# Substitutions in a minibinder against RuvC

The binder covered a broad surface of the crossover junction endodeoxyribonuclease RuvC, comprising an exposed strand edge and neighbouring helices and loops. In the 87-residue starting design, strand 2 paired with that edge, while helices 2 and 3 lay against the target's helices.

Target sequence: MRGERIILGIDPGTIIMGYGLIRVLGNKAELLAMGVIHLDKMENHYMRLKRIFDRISGLIEEFNPDELAIEAPFFGKNVQSMLKLGRAQGVAMAAALKYDIPITEYVPMRIKQAITGNGNASKEQVAGMLQRYLKIPPSSMPKELDATDGLAAALCHHFLTSSPMTSASSSATKNWSDFVRQNPERIQGLRPKK

Starting binder: DYYGGPDQGDGGDWIYRYRPSDAALEEPDLDEEAEMIAVALEQLLEQIDAFRADPTDATRENVQLFLWRLRYFIDLFADDFEAAARQ

The two are predicted to dock like this:
């Protein structure tokens, strides 16, 4: 357990909320669980908030995550929708804080960049990369990509907190120089085809 | 009411709990892994070209990110290529 971390990732929503859990050991991540919570059948917004709190609390009690990564809300034009989404995110965060779990927020573009290398990737492109990173059986890939959005937040957090990439930019520059020196023939072989 | 598996399709809650038996004893697809590394390398070269054409903080930061991403793929798949060399 000492080198191991469990990361809960959440994609907040007021209709459907996605989540994923990964276990990290060293640089390797493995899937523990993923799923969705449907909120559209609740009688009112306050019952949706209660369901979020109860379900996230249940996940925390089952899996004992060490950290929460949560997608920051996308701020659109509809103030009422943004308020409801903010409350939903806040309740999910409150469930984690009840257990003293530290929280990190990530904007959607940062998550997509970390997973696919493209901050404007589609949900399908993100899901495809997650399948490869976590070796998810094809029969287990969900149609409800909200689950993979939650999982993407968790893996993004692993990349940005356990990887040398969270180092100062000067460190990243030095690593680039080392890579080029070690692989000159492969770089040249790839460039002519552009 | 917290049960089921992925892709419920009925609009209900579900959770997929990964089990080691789900992984199956499949050999890695080295061709696919090599392709993923090659694509990541090509993406990095595109960012290097963009930086050289227009050196800004933004283009430099993109080179740094894509370098990190390529390194991550190499680390992710290194053991698979080593195991294959023994066969």
């Amino acid at each position: 357990m000492r080198g191991e971390r469990i990361i809960l990732g959440i994609d907040p929503g007021t209709i459907i909320m996605g989540y994923g859990l990964i276990r990290v050991l060293g640089n390797k991540a493995e899937l523990l669980a993923m799923g969705v919570i449907h909120l559209d059948k609740m009688e009112n917004h306050y019952m949706r908030l209660k369901r979020i709190f109860d379900r996230i609390s249940g996940l925390i009690e089952e899996f004992n995550p060490d950290e929460l990564a949560i997608e920051a809300p996308f701020f659109g034009k509809n103030v009422q929708s943004m308020l409801k989404l903010g409350r939903a995110q806040g309740v999910a965060m409150a469930a984690a804080l009840k257990y003293d779990i530290p929280i990190t927020e990530y904007v959607p573009m940062r998550i997509k960049q970390a997973i696919t290398g493209n901050g404007n990737a589609s949900k399908e492109q993100v899901a495809g990369m997650l399948q490869r990173y976590l070796k998810i059986p094809p029969s287990s890939m969900p149609k409800e990509l909200d689950a993979t959005d939650g999982l993407a937040a968790a893996l993004c957090h692993h990349f940005l907190t356990s990887s040398p990439m969270t180092s100062a930019s000067s460190s990243a520059t030095k690593n680039w120089s080392d890579f080029v020196r070690q692989n000159p023939e492969r770089i040249q072989g790839l460039r002519p085809k552009k | 009411d917290y049960y089921g598996g992925p892709d419920q399709g009925d609009g209900g809650d579900w959770i997929y709990r990964y089990r080691p038996s789900d992984a199956a004893l499949e050999e890695p697809d080295l061709d696919e892994e090599a392709e993923m590394i090659a694509v990541a390398l090509e993406q990095l070269l595109e960012q290097i070209d963009a930086f050289r054409a227009d050196p800004t903080d933004a283009t430099r930061e993109n080179v740094q990110l894509f370098l990190w991403r390529l390194r991550y793929f190499i680390d992710l798949f290194a053991d698979d290529f080593e195991a294959a060399a023994r066969q």

All structures and changes in binding were computed, not measured. Each mutant was compared with the template, the best design up to that point.

## 1. Y2D

Y2D left computed binding about the same. The binder's loop residue Tyr2 had rested against target Arg55, whereas aspartate found no lasting partner, suggesting that this contact contributed little. The starting design remained the template.

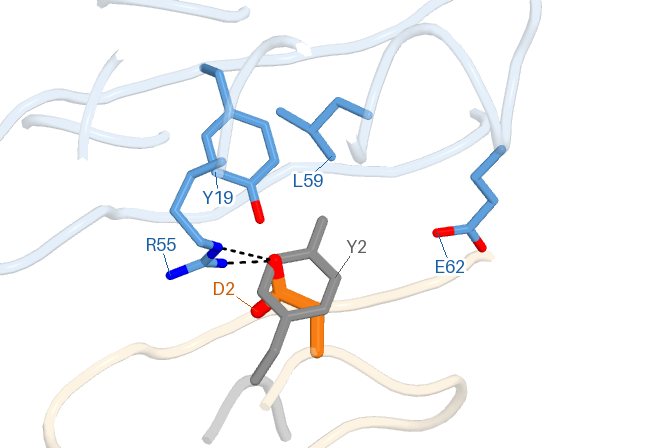
Y2D, with the old side chain gray, the new one orange, and target Tyr19, Arg55, Leu59 and Glu62 blue. In every panel, a dashed line is a polar contact in that particular model; the description keeps to bonds found in a majority of the models.

## 2. Y2L+I15L

Y2L+I15L was a comparable predicted binder and was not retained. Leu2 also lacked the contact with target Arg55. In strand 2, Ile15 had touched target Tyr19, Ala33 and Phe63; leucine reached only Tyr19, a reduction that appeared tolerable.

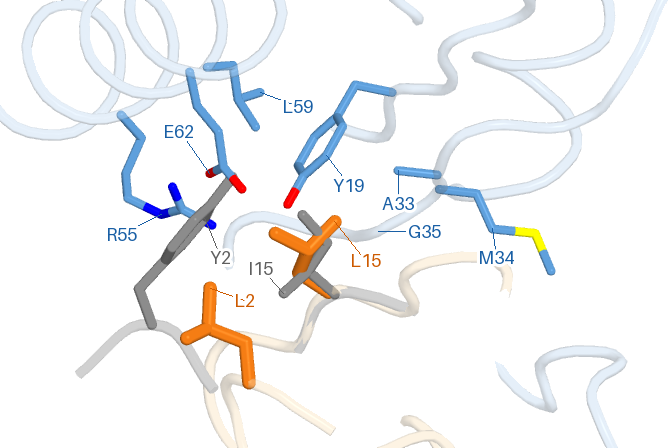
Y2L+I15L near target Tyr19, Ala33 and Arg55.

## 3. E26V+Q64G

With E26V+Q64G, computed binding went up sharply, and this mutant became the template. Loop residue Glu26 had lacked a stable contact, but valine settled against target Lys135, Ile136 and Pro137, whose hydrocarbon surfaces plausibly suit a nonpolar side chain. Position 64, in helix 3, only grazed the target before and after. The binder also shifted, bringing its Leu25 onto target Pro137. Neither substitution was tested alone.

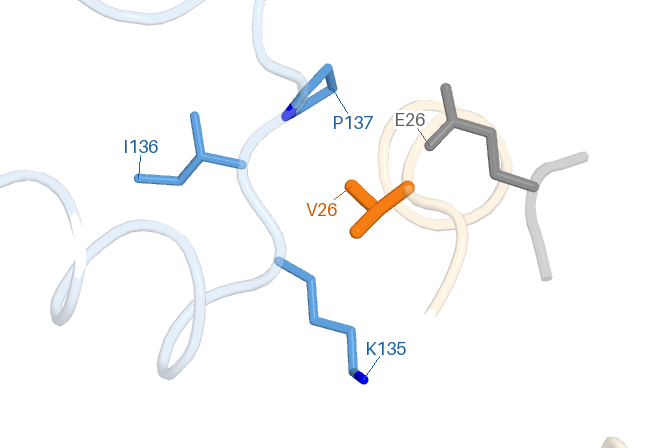
E26V beside target Lys135, Ile136 and Pro137, with the old binder overlaid on the new pose.

## 4. D10Q+R69T

D10Q+R69T gave a much poorer predicted binder. Arg69, in helix 3, had hydrogen-bonded to target Tyr133 and the backbone of Ala114, Ile115 and Thr116; the shorter threonine scarcely reached this surface. In strand 1, Gln10 lost a backbone hydrogen bond to target Arg55. Loss of the Arg69 network was a plausible cause, though either substitution could have contributed.

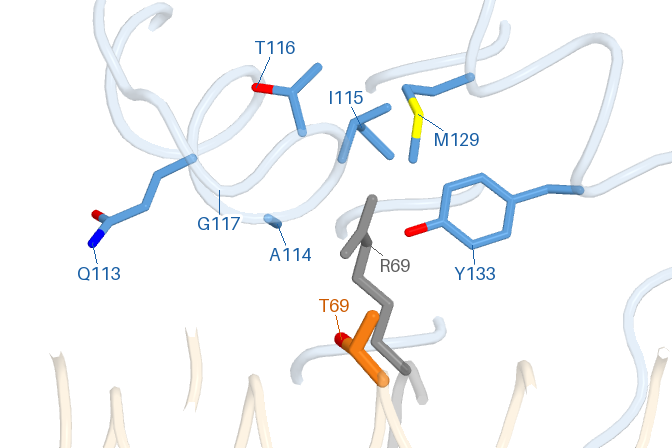
R69T facing target Ala114, Ile115, Thr116 and Tyr133.

## 5. R17M+E32W

For R17M+E32W, computed binding went down steeply. Two salt bridges disappeared: Arg17 in strand 2 with target Glu62, and Glu32 in helix 2 with target Arg132. Methionine instead lay against target Phe63 and tryptophan against Arg132, but this packing apparently could not replace one or both charge pairs.

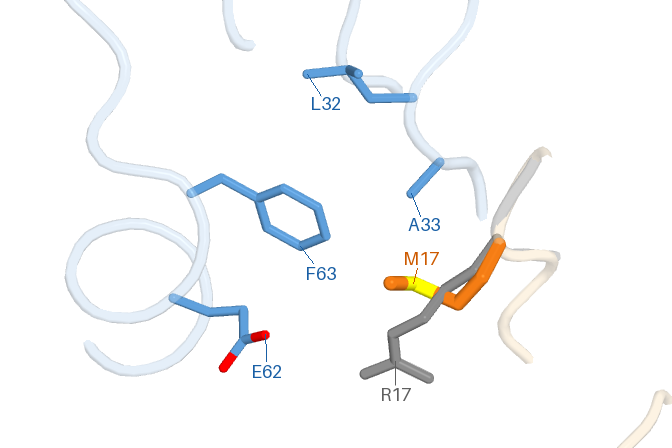
R17M near target Glu62 and Phe63.

## 6. Y3D

Y3D made no appreciable difference to computed binding, so the template stood. Neither tyrosine nor aspartate at this loop position engaged the target consistently.

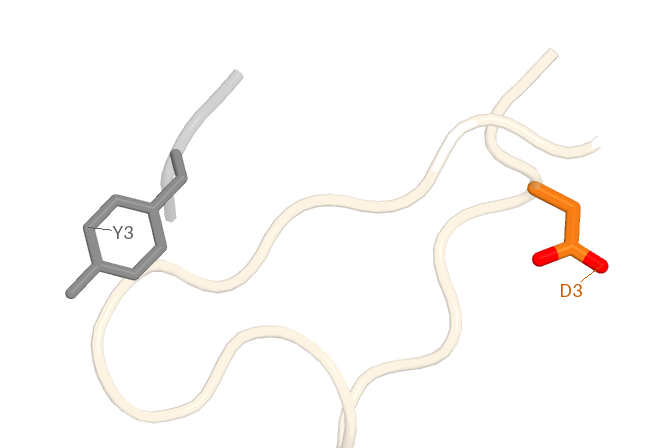
Y3D, with the old binder overlaid on the new pose and no target residue close enough to draw.

## 7. Y18T

The Y18T mutant was a poorer predicted binder. Loop residue Tyr18 had covered target Leu31 and Leu32 and hydrogen-bonded to the Lys135 backbone. Threonine preserved backbone pairing with Leu32, but traded packing on Leu31 for a hydrogen bond and lost the Lys135 link. The long aromatic side chain probably served to bridge these two target segments.

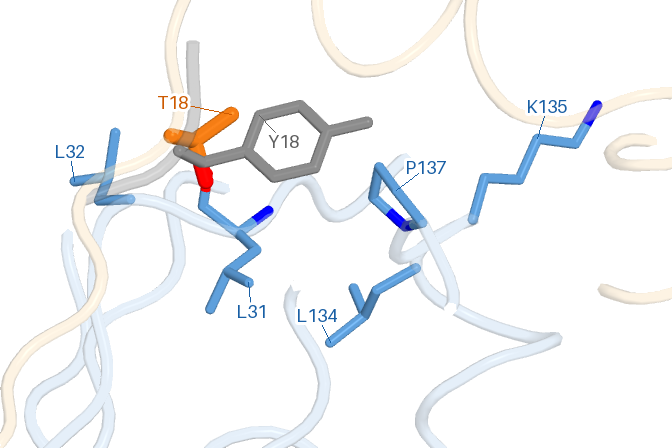
Y18T with target Leu31, Leu32 and Lys135.

## 8. N62L+D80Y

N62L+D80Y, both in helix 3, lowered computed binding. Asn62 had hydrogen-bonded to target Arg110, whereas leucine, lacking a polar side chain, merely brushed target Gln113. Position 80 had no persistent contact in either form. The lost hydrogen bond offered an explanation, but was not isolated.

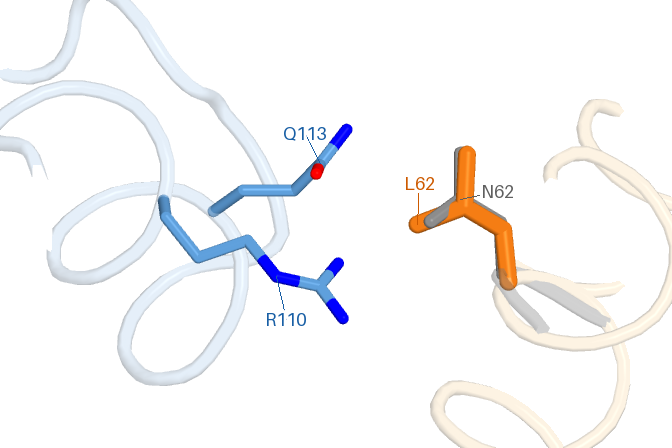
N62L beside target Arg110 and Gln113.

## 9. Y16W+L45P

Y16W+L45P produced a poorer predicted binder. In strand 2, tryptophan kept the contacts of Tyr16 with target Leu31, Met34 and Ser140 and added Ile136. Pro45 lost the leucine's contact with target Pro192, and binder Asp22 and Leu25 came away from target Pro137. Proline may have distorted helix 2, or the larger ring may have displaced its neighbours.

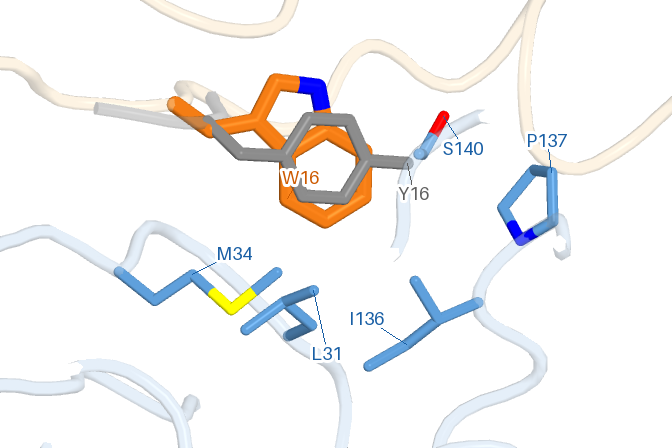
Y16W among target Leu31, Met34, Ile136 and Ser140.

## 10. D7W+D10Y

With D7W+D10Y, computed binding went up, and both substitutions joined the template. Unlike Asp7, Trp7 reached from its loop to target Met34, Gly35 and Pro142 and hydrogen-bonded to the Ser140 backbone. Tyr10 kept the backbone bond to target Arg55 and added packing against Arg55 and Leu59. Together the rings apparently outweighed the loss of binder Trp14's contacts with the target strand.

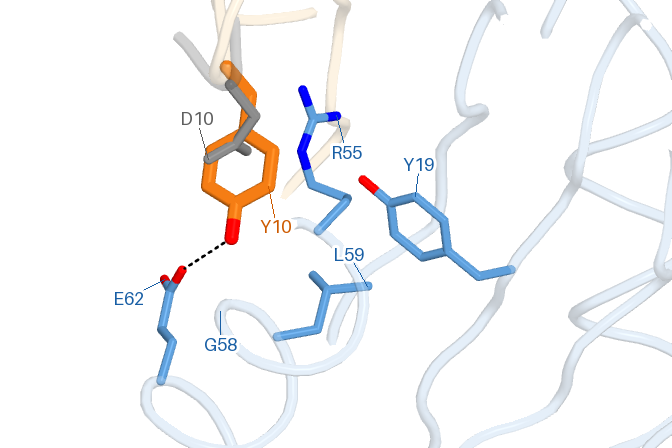
D10Y near target Arg55, Gly58 and Leu59.

## 11. Y3R+Y18L

For Y3R+Y18L, computed binding went down. Tyr3 had by now engaged target Pro142 and Glu144, and arginine held neither. Leu18 preserved contact with target Leu31 and pairing with Leu32, but lost hydrogen bonds to the Leu134 and Lys135 backbone. The parallel with Y18T suggested a role for the Tyr18 hydroxyl, without excluding an effect of Y3R.

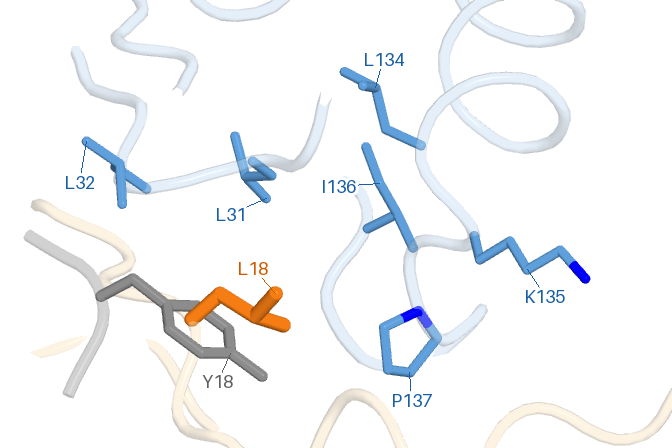
Y18L with target Leu31, Leu32, Leu134 and Lys135.

## 12. W68A

W68A gave a better predicted binder and was carried forward. In helix 3, Trp68 had touched target Asn27, His158, Phe159 and Ser162 through Pro164; alanine retained only Phe159. Meanwhile, binder Glu61 gained a salt bridge to target Arg110, and binder Arg71 a hydrogen bond to target Asn27. Despite its extensive contacts, the bulky ring may have kept the helix from seating well.

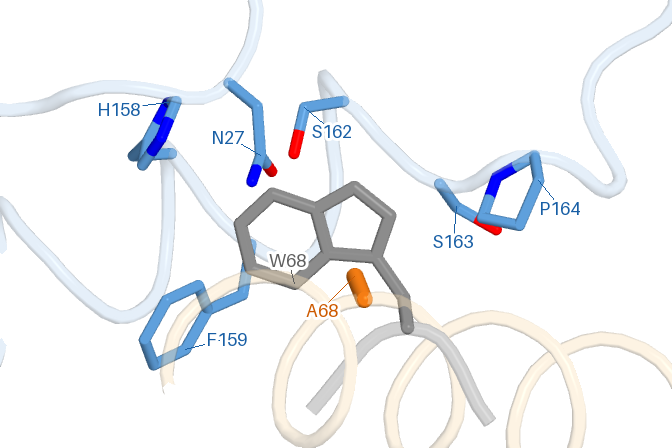
W68A facing target Asn27, His158, Phe159 and Pro164.

## 13. E61Q+Y72D

E61Q+Y72D was a poorer predicted binder. Neutral Gln61 gave up the salt bridge to target Arg110. Further along helix 3, Tyr72 had nestled among target Lys28, Ala29, Tyr133 and Phe159, bonding to the Ala29 and Tyr133 backbone. Aspartate kept Phe159 and bonded to target His158, but probably filled the site poorly. The two effects were not separated.

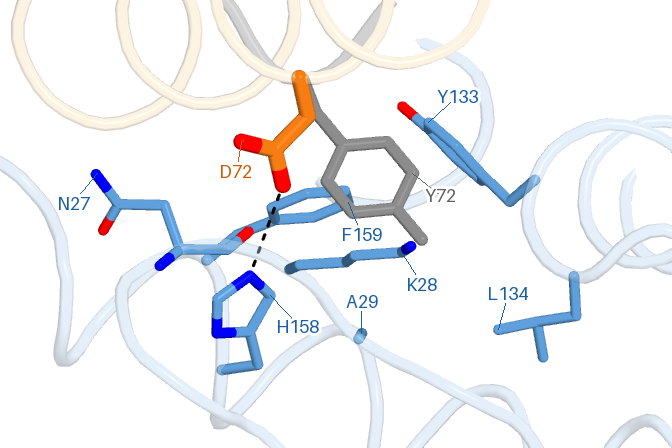
Y72D among target Lys28, Ala29, Tyr133, His158 and Phe159.

## 14. F66S+R71H

After F66S+R71H, computed binding held steady, and the template was kept. In helix 3, Ser66 lost the phenylalanine's packing against target Gln113 and Gly117. His71 still touched target Asn27 but lacked the arginine's hydrogen bonds to Asn27 and Ser162. These interactions seemed dispensable.

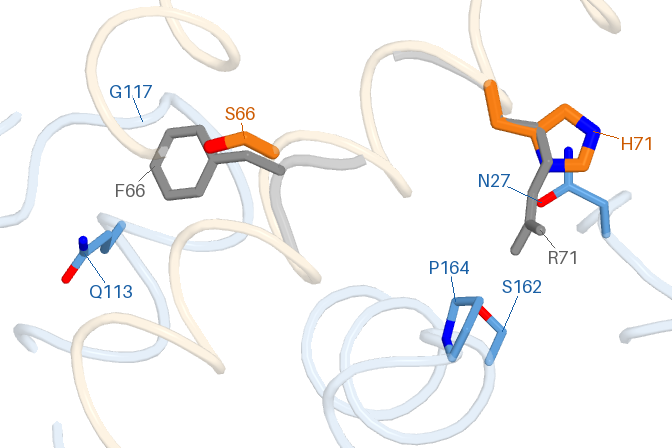
F66S+R71H near target Asn27, Gln113, Gly117 and Ser162.

## 15. Y3K

Y3K yielded a similar predicted binder and was set aside. Lysine lost the packing and hydrogen bond between Tyr3 and target Glu144, while binder Tyr2 gained a bond to the target's Lys143 backbone, perhaps in compensation.

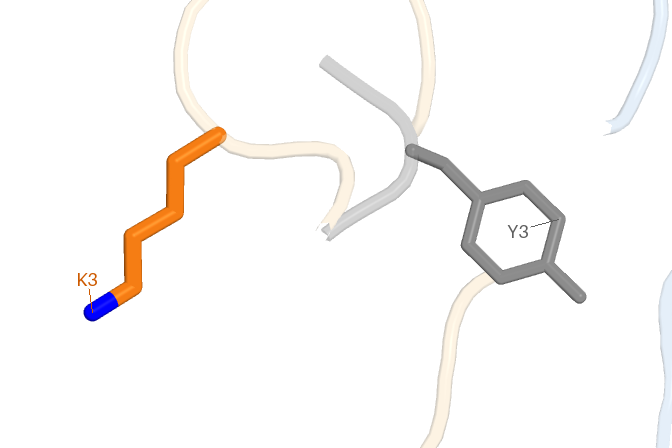
Y3K, with the old binder superposed on the new pose and no target residue within drawing range.

## 16. E61I+L67Y

E61I+L67Y left computed binding essentially unchanged and was not adopted. Ile61 exchanged contacts with target Arg110 and Leu160 for Thr166, and Tyr67, also in helix 3, lost the leucine's contact with target Pro164. A new salt bridge from binder Asp49 to target Arg191 may have compensated. Tolerance at position 61 hinted that Y72D had been the costlier substitution in mutant 13.

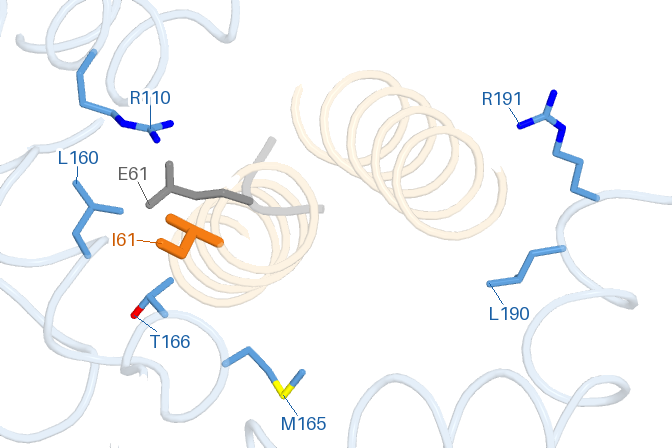
E61I beside target Arg110, Leu160 and Thr166.

## 17. D13F+F66I

D13F+F66I roughly matched the template in computed binding and did not replace it. In strand 2, Asp13 had hydrogen-bonded to target His38 and formed salt bridges with Lys41, Arg51 and Arg55. Phenylalanine instead lay against target Tyr19, Arg55 and Leu59, possibly an even exchange of charge pairing for packing. Ile66, like serine earlier, made no lasting contact.

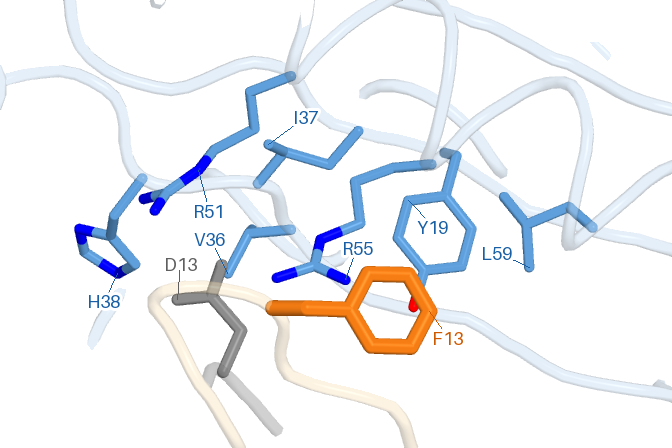
D13F with target Tyr19, His38, Arg51, Arg55 and Leu59.

## Final design and target preferences

The best design was mutant 12, carrying D7W+D10Y+E26V+Q64G+W68A. It was a far better predicted binder than the start, with a confidently modelled interface.

Final sequence: DYYGGPWQGYGGDWIYRYRPSDAALVEPDLDEEAEMIAVALEQLLEQIDAFRADPTDATRENVGLFLARLRYFIDLFADDFEAAARQ

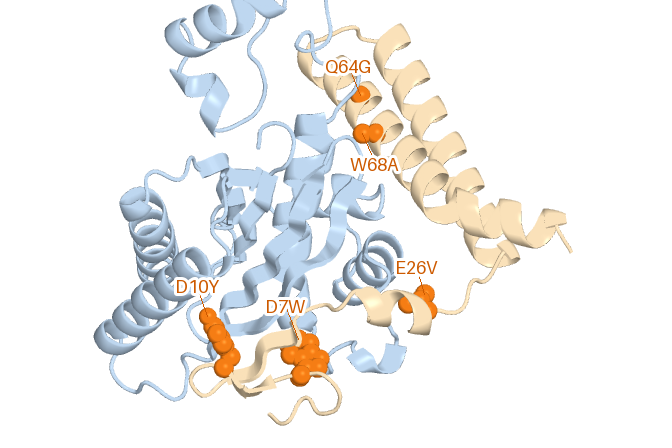
The final complex, with the target pale blue, the binder pale orange and side chains differing from the start as orange spheres.

Along the target's strand edge, the predictions favored backbone pairing through binder positions 16 and 18, with tyrosine at 18 reaching across to target Lys135. They also favored aromatic residues at 7 and 10, tested together, and valine at 26, tested with glycine at 64. Helix 3 fared better with a small side chain at 68.

Paired substitutions supported, less directly, keeping binder Arg17 and Glu32 opposite complementary charges, Asn62 and Arg69 for hydrogen bonding, and Tyr72 for aromatic packing. Binder positions 2, 3, 13, 15, 61, 66, 67 and 71 tolerated at least some change. The predictions disfavored shortening Tyr18, restoring bulk at 68, replacing both Arg17 and Glu32 with nonpolar residues and, possibly, placing proline within helix 2.